Biochemist: The site on this actinomycete MmcQ/YjbR family DNA-binding protein is largely helical, with acids and arginines crowded around a hydrophobic patch. How does an antibody Fv reach the patch while accommodating both kinds of charge?

The target: MATTEDIRRWAMALPEVGETSHFRFHVPVFQVRGRTFLGMGRDETTAVFCIDEQEANDAAAEDPAVFEAVRRPDARRSFLGLQVRLADVDDERVRELVERAWRQQAPKRLTR

The starting Fv, numbered sequentially along each chain: VH: QVQLQQSGPDVVRPGVSVKISCKGSGYTFTSRSIHWVKQSHAKSLEWIGVIYPGRGNTKYNQKFKGKAAITVDKSSSTAYLELARLTSEDSAIYYCASRKFFSPFDYWGQGTSVTVSS VL: DIVLTQSPATLSVTPGDSVSLSCRASQTILFNLHWYQQKSHESPRLLIKYADYLASGIPSRFSGSGSGTDFTLSINSVETEDFGMYFCQQNLFYPATFGAGTKLELK

Here is the predicted structure of the unmutated complex.
């Protein structure tokens, strides 16, 4: 099971990644050039990955017990990210999600 | 545990269609996607597309749009690949393969040989 | 599409030799590189996932390394059951793509 420390290690190894904390819950949030690509859930048993919306919808359709496509609570319900239950996903898949999220949010010059 | 059983070989004439089946067992059918892969006699492997059995949505390699159609019958835990307007270039072994999202293909069917001859 | 270039096309070896197979991607695919073995008349079998994770049930003489564009599959002390085709594959970008394969054969 991937821990917050595992996720931090994988995220911080990527180009131009910084860590901050959620203003309300003080859990780790990871950004690339100021754009959030990944944040830990309140109790750090889940994480939200800012990947492609269609990929998130497909993942949630495949395994809704593990994956949830989350949206903002506003009237337009804009896509926020893919919520993942970390206990139910092997480490290598979580690492892949960290990297996909970084690639999704990183400036084009960093993704070659 | 996870098993993918494909239909037997087909020898067909040019211009007709063929439909290959892939029956999944040993797991919850909707918990994994089903992918189709073509292996030509030159041993190259080409990804054709995917179906997500829960919602039935698909995604295709652009190269196979108009050639391939992927469907699923959840009640029989079976996915299908239909190939249209066959030519000799469609002669190949066709595999179904299964994976969880964001994973490699850890389970493969035994393959279905399609031979297009005049 | 992402092109995966495998080299060499054929490796002829004696059991007991150690070998390395190369896979190069046309652009970075980070760690999204998987290796499959295909023996004669069989389906592909997953060997290595995410560049360096050994798949379940695969002997420890197999290992993977690399990231970005350059990847290596290593076999330490080849055994007779290891002869066959080896393919690399990525699915970070649609469509998923495979290399053309390296044939490992008896010298």
């Amino acid at each position: 099971m991937a821990t917050t420390e595992d996720i931090r290690r994988w995220a911080m190894a990527l180009p131009e990644v910084g860590e901050t904390s959620h203003f309300r819950f003080h859990v780790p949030v990871f950004q690339v050039r100021g754009r959030t690509f990944l944040g830990m859930g309140r109790d750090e048993t889940t994480a939200v990955f800012c990947i492609d919306e269609q990929e998130a919808n497909d993942a949630a359709a495949e395994d809704p017990a593990v994956f949830e496509a989350v949206r903002r609570p506003d009237a337009r319900r804009s896509f926020l990210g893919l919520q993942v239950r970390l206990a139910d996903v092997d480490d290598e898949r979580v690492r892949e999600l960290v990297e996909r999220a970084w690639r999704q949010q990183a400036p084009k010059r960093l993704t070659r | 545990q996870v098993q993918l059983q494909q239909s037997g070989p087909d020898v067909v004439r040019p211009g007709v269609s063929v439909k290959i089946s892939c029956k999944g067992s040993g797991y919850t059918f909707t918990s994994r996607s089903i992918h189709w892969v073509k292996q030509s006699h030159a041993k190259s492997l080409e990804w054709i597309g995917v179906i997500y059995p829960g919602r039935g949505n698909t995604k295709y390699n652009q190269k196979f749009k108009g050639k391939a159609a992927i469907t699923v019958d959840k009640s029989s835990s079976t996915a299908y690949l239909e190939l249209a307007r066959l030519t000799s270039e469609d002669s190949a072994i066709y595999y179904c393969a299964s994976r969880k999202f964001f994973s490699p293909f850890d389970y493969w069917g035994q393959g279905t040989s399609v031979t297009v001859s005049s | 599409d992402i092109v995966l270039t495998q080299s060499p096309a054929t490796l002829s070896v004696t059991p007991g030799d150690s070998v390395s197979l190369s896979c190069r991607a046309s652009q970075t695919i980070l760690f999204n590189l998987h290796w499959y073995q295909q023996k004669s008349h069989e389906s592909p079998r997953l060997l290595i996932k995410y560049a360096d994770y050994l798949a379940s049930g695969i002997p420890s003489r197999f290992s993977g390394s690399g990231s970005g564009t350059d990847f290596t599959l290593s076999i330490n002390s080849v055994e007779t059951e290891d002869f066959g085709m080896y393919f690399c594959q990525q699915n970070l970008f649609y469509p998923a793509t495979f290399g053309a394969g390296t044939k490992l054969e008896l010298k």

Structural biologist: We can ask that edit by edit, with the starting Fv as our first reference. All structures, and all verdicts on binding, are computed rather than measured.

Biochemist: A colleague thinks VH Arg99Gln, in CDR-H3, weakens binding. Does it?

Structural biologist: No, predicted binding is comparable, so the reference stays. Arginine only grazes target Glu62 and glutamine makes no steady contact, so that charge seems dispensable.

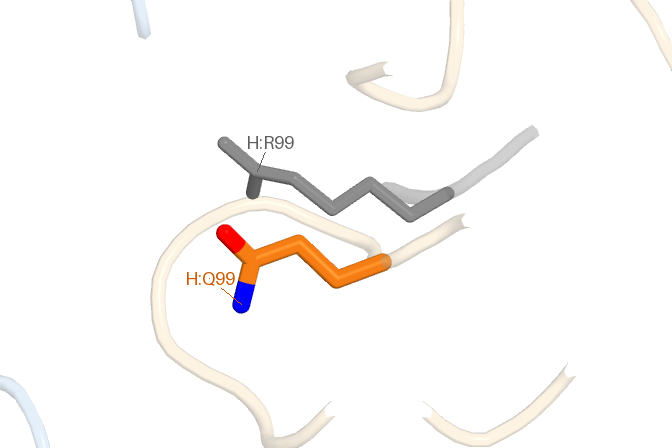
VH Arg99Gln, with no target residue near enough to draw; close-ups show old side chains gray, new ones orange and target residues blue. Dashes in these pictures mark polar contacts in a single prediction; the text follows the consensus of the predictions, so the two can differ.

Biochemist: Does VH Phe101Trp, in the same loop, make a weaker binder?

Structural biologist: Yes, a weaker one in prediction. Phenylalanine lies against target Glu55, Asp58, Ala59 and Glu62, its backbone hydrogen-bonding to Glu62 and Arg93. Tryptophan yields no reliable pose; perhaps its larger ring does not fit.

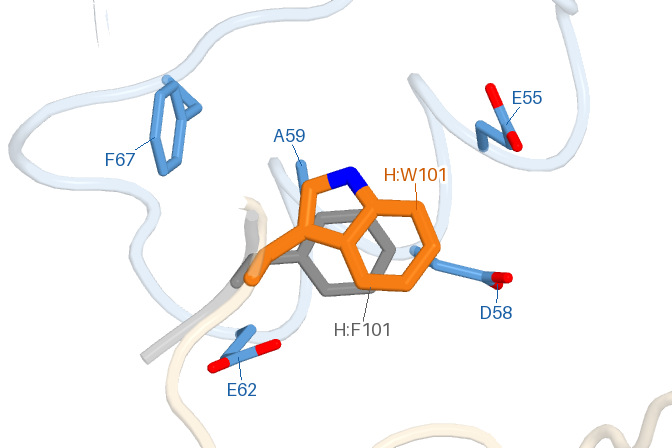
VH Phe101Trp with target Glu55, Asp58, Ala59 and Glu62.

Biochemist: Is VH Ser103Glu + VL Leu92Gly a weaker or stronger partner?

Structural biologist: Much weaker, the modelling suggests, with no dependable pose. In the two CDR3 loops, the serine hydrogen-bonds to target Arg93 and the leucine rests against Arg100 and Arg103. Either edit could be responsible.

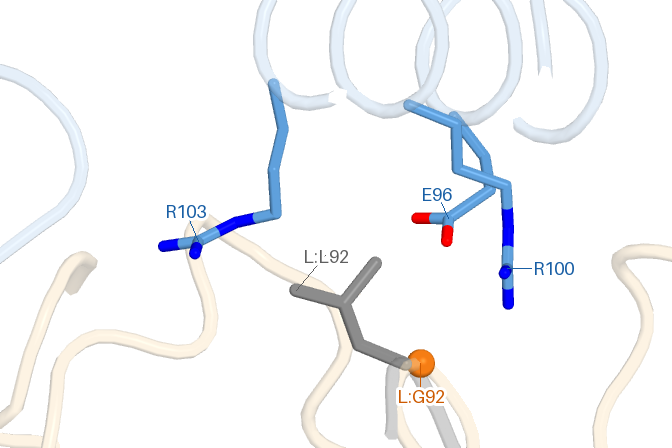
VL Leu92Gly laid onto the earlier pose, with target Glu96, Arg100 and Arg103.

Biochemist: Is my colleague right that VL Asn32Tyr, in CDR-L1, binds more poorly?

Structural biologist: Yes, far more poorly by prediction. Asparagine hydrogen-bonds to target Glu96, while the tyrosine design cannot be placed confidently. A ring may be too bulky here.

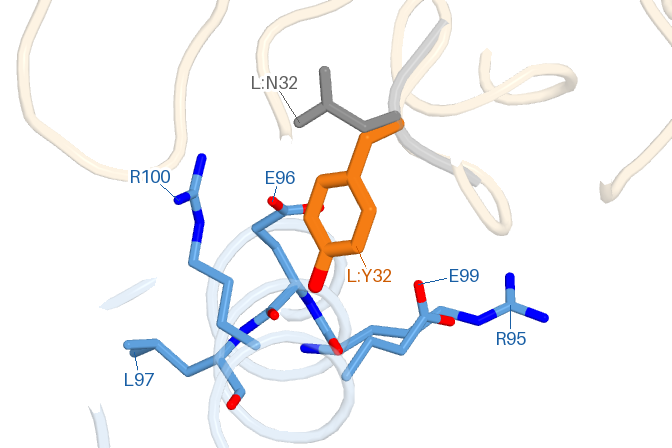
VL Asn32Tyr laid onto the earlier pose, with target Glu96, Glu99 and Arg100.

Biochemist: I wonder whether VL Leu30Tyr + VL Lys49Ile weakens binding.

Structural biologist: It is predicted to, greatly, and the pose is uncertain. The CDR-L1 leucine touches target Glu99, and the framework lysine forms a salt bridge with Glu92. Isoleucine cannot supply that charge, though the tyrosine could also contribute.

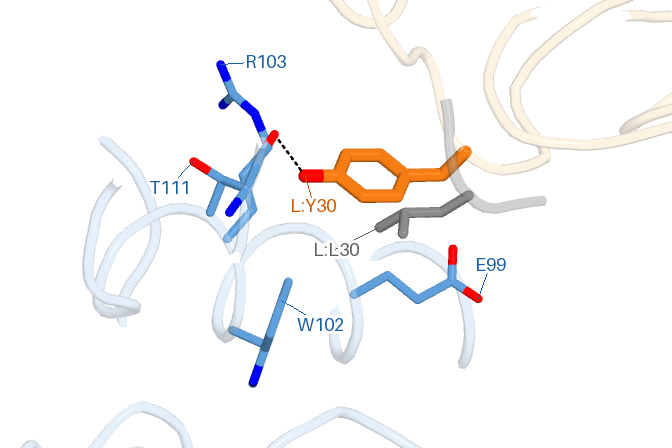
VL Leu30Tyr with target Glu99, Trp102 and Arg103.

Biochemist: Weaker or stronger with VH Phe102His + VL Leu30Pro?

Structural biologist: Far weaker, as computed, without a trustworthy pose. This CDR-H3 phenylalanine fills the hydrophobic patch, contacting target Ile51, Ala59, Phe67, Leu82, Leu97 and Arg100. Polar histidine probably suits it poorly, but proline might also distort CDR-L1.

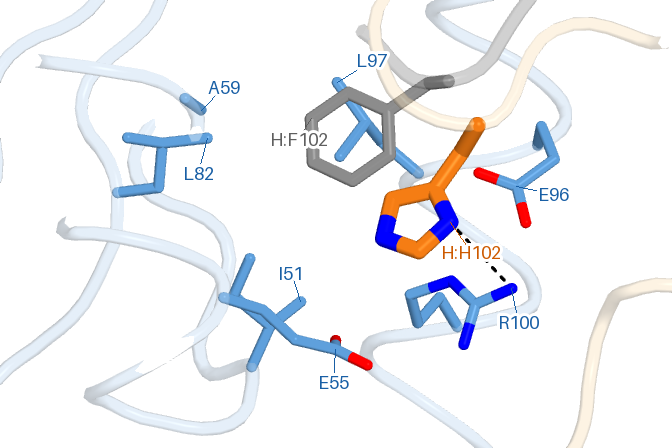
VH Phe102His with target Ile51, Ala59, Leu82 and Leu97.

Biochemist: My colleague expects poorer binding from VL Asn32Arg. Do you agree?

Structural biologist: The prediction agrees, by a wide margin. Arginine might in principle pair with target Glu96, asparagine's partner, yet no convincing pose emerges. Taken with tyrosine, this suggests the position needs something compact.

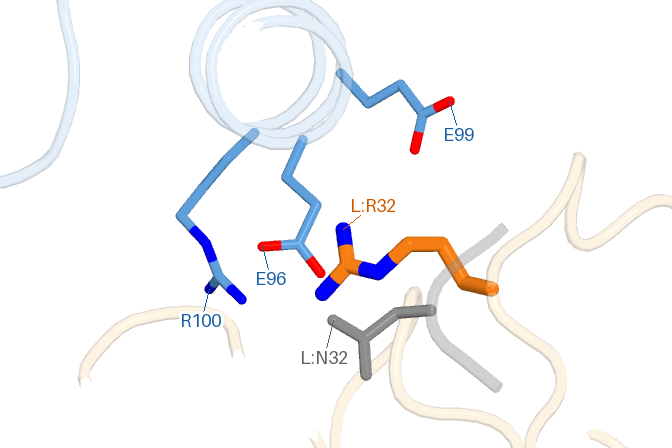
VL Asn32Arg with target Glu96, Glu99 and Arg100.

Biochemist: Would VH Phe101Tyr + VL Asn91Gly make a weaker binder?

Structural biologist: Not weaker; much stronger in prediction, and this becomes the reference. Tyrosine keeps phenylalanine's contacts, and glycine keeps the CDR-L3 backbone hydrogen bond to target Arg100. Elsewhere, VL Asp52 gains a salt bridge to target Arg95, which VL Tyr53 also touches. The contacts hardly explain so large a gain, and neither edit can be credited alone.

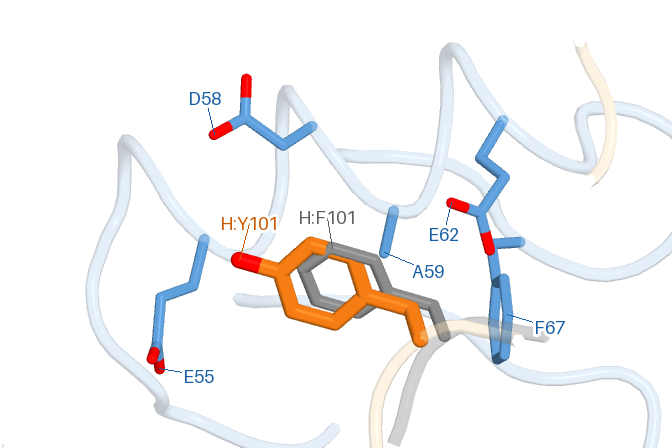
VH Phe101Tyr with target Glu55, Asp58, Ala59 and Glu62.

Biochemist: Which way does VH Tyr101Ser move binding?

Structural biologist: Toward stronger, the models indicate, making this the new reference. Serine gives up the ring's packing against target Glu55, Asp58 and Glu62 but keeps Ala59 and both backbone hydrogen bonds, adding another hydrogen bond to Glu62. VH Phe102 now touches target Glu96, although the new Arg95 contacts go. A small hydrogen-bond donor seems to suit this acidic spot better than a ring.

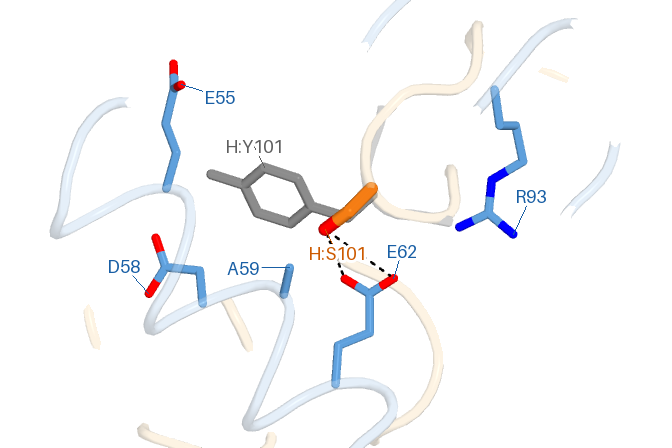
VH Tyr101Ser with target Ala59, Glu62 and Arg93.

Biochemist: Is it true, as my colleague thinks, that VH Ser101Phe binds more poorly?

Structural biologist: Yes, according to the prediction. The ring's packing returns, but the extra hydrogen bond to target Glu62 goes, as does VL Tyr50's to Glu96. That supports polar fit over contact area here, and we keep serine.

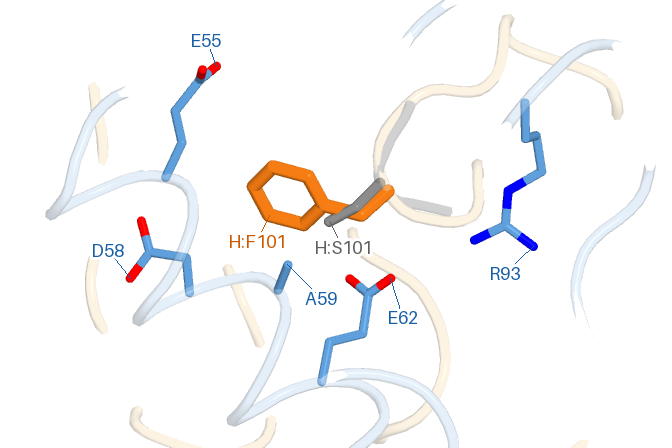
VH Ser101Phe with target Glu55, Asp58, Ala59 and Glu62.

Biochemist: Might VL Leu30Glu weaken the binder?

Structural biologist: Yes, greatly, as modelled. In the current reference, leucine nestles against target Leu14, Glu99 and Trp102. With glutamate the pose shifts, the side chain merely brushes Gln104, and VH Arg55 loses its salt bridge to target Asp58. An acid is presumably unwelcome beside hydrophobic residues and another acid.

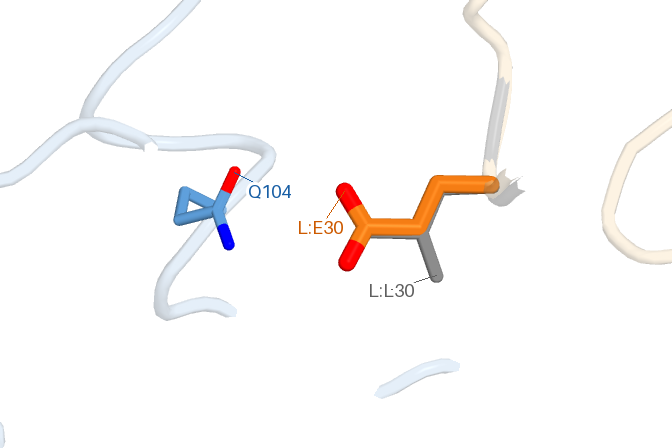
VL Leu30Glu with target Gln104, the old binder laid onto the new pose.

Biochemist: Is VL Gly91Val a weaker or stronger partner?

Structural biologist: Apparently neither, in prediction, so glycine stays. The hydrogen bond to target Arg100 survives, as suits a contact made by the backbone. Nearby, VL Asn32 gains a hydrogen bond to target Glu99 while VL Phe31 loses one.

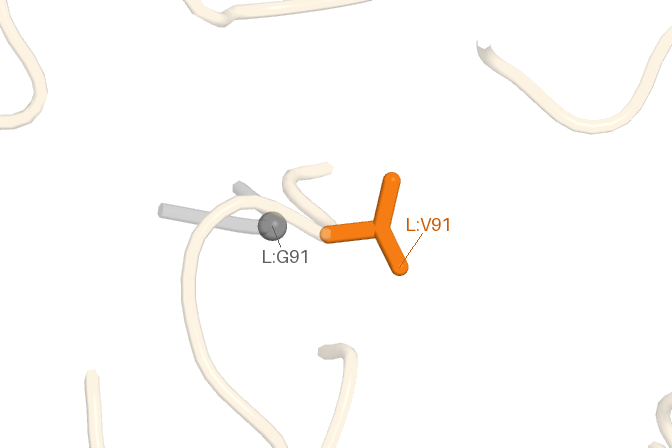
VL Gly91Val, with no target residue near enough to draw.

Biochemist: My colleague suspects VH Ser31Asn + VL Gln27Arg binds more poorly. Is that so?

Structural biologist: No, computed binding is similar, and the reference stands. Either CDR-H1 residue just skims target Glu62. In CDR-L1, arginine loses glutamine's hydrogen bond to the target Thr111 backbone but still lies against Arg112. Both positions seem peripheral.

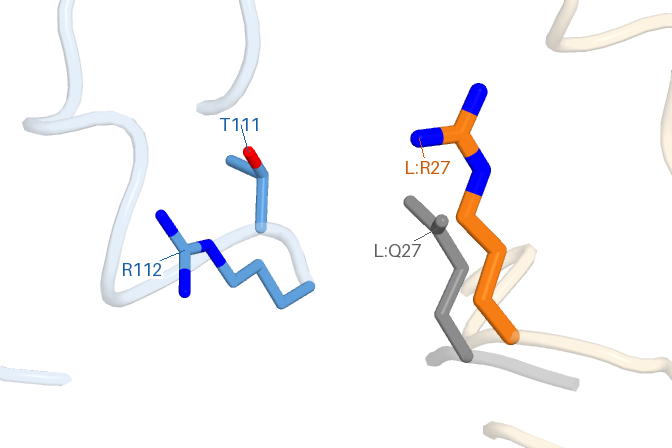
VL Gln27Arg with target Thr111 and Arg112.

Biochemist: Does VL Leu92Asp make a weaker binder?

Structural biologist: Not weaker, just equivalent in prediction, so leucine stays. Aspartate gains a salt bridge to target Arg100, but gives up packing against Arg103 and backbone hydrogen bonds to both arginines. It also sits near target Glu96, a like charge. These effects plausibly cancel.

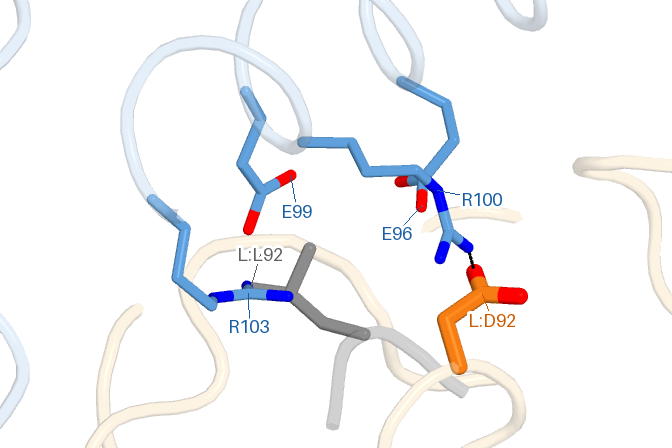
VL Leu92Asp with target Glu96, Arg100 and Arg103.

Biochemist: And VH Arg55Asn + VH Ser101Pro, weaker or stronger?

Structural biologist: Weaker, the modelling suggests. In CDR-H2, the salt bridge to target Asp58 becomes a hydrogen bond. Proline touches target Phe67 but, with neither a backbone NH nor a hydroxyl, loses serine's hydrogen bonds to Glu62. VH Ser103 also lets go of target Arg93. Either edit could carry the cost.

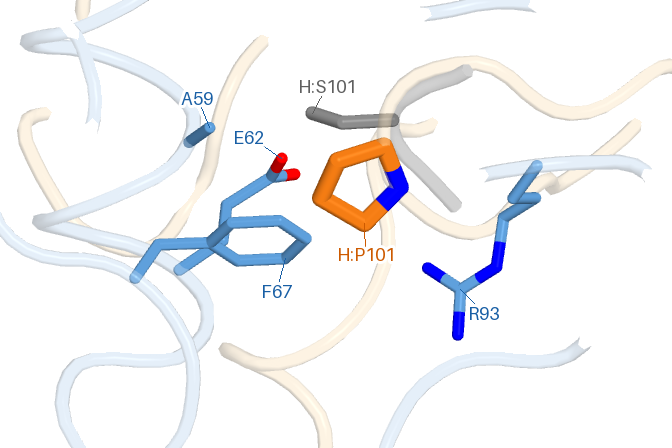
VH Ser101Pro with target Ala59, Glu62, Phe67 and Arg93.

Biochemist: Which design is best overall?

Structural biologist: The one carrying VH Phe101Ser + VL Asn91Gly. It has a confidently modelled interface and is predicted to bind far better than the start.

Its sequence: VH: QVQLQQSGPDVVRPGVSVKISCKGSGYTFTSRSIHWVKQSHAKSLEWIGVIYPGRGNTKYNQKFKGKAAITVDKSSSTAYLELARLTSEDSAIYYCASRKSFSPFDYWGQGTSVTVSS VL: DIVLTQSPATLSVTPGDSVSLSCRASQTILFNLHWYQQKSHESPRLLIKYADYLASGIPSRFSGSGSGTDFTLSINSVETEDFGMYFCQQGLFYPATFGAGTKLELK

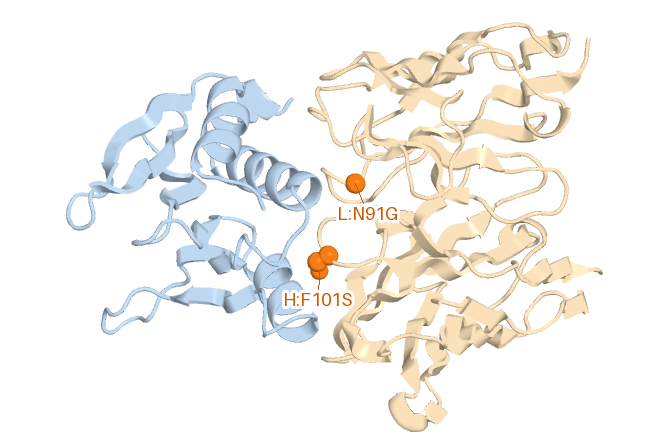
The final complex, target pale blue and binder pale orange, with side chains that differ from the start as orange spheres.

Biochemist: So what does this target want from a binder?

Structural biologist: The predictions favor a hydrophobic anchor surrounded by well-fitted polar contacts. VH Phe102 fills the patch around target Ile51, Phe67, Leu82 and Leu97, while VL Leu30 covers Leu14 and Trp102. VH position 101 prefers a small donor for target Glu62, and VL position 32 a compact amide for Glu96. VH Arg55, VH Ser103 and VL Lys49, facing target Asp58, Arg93 and Glu92 respectively, look worth keeping, although they, like the anchor, change only in paired edits. VL position 91 takes glycine or valine, and 92 leucine or aspartate. The predictions disfavor rings at VH 101, bulky side chains at VL 32 and an acid at VL 30.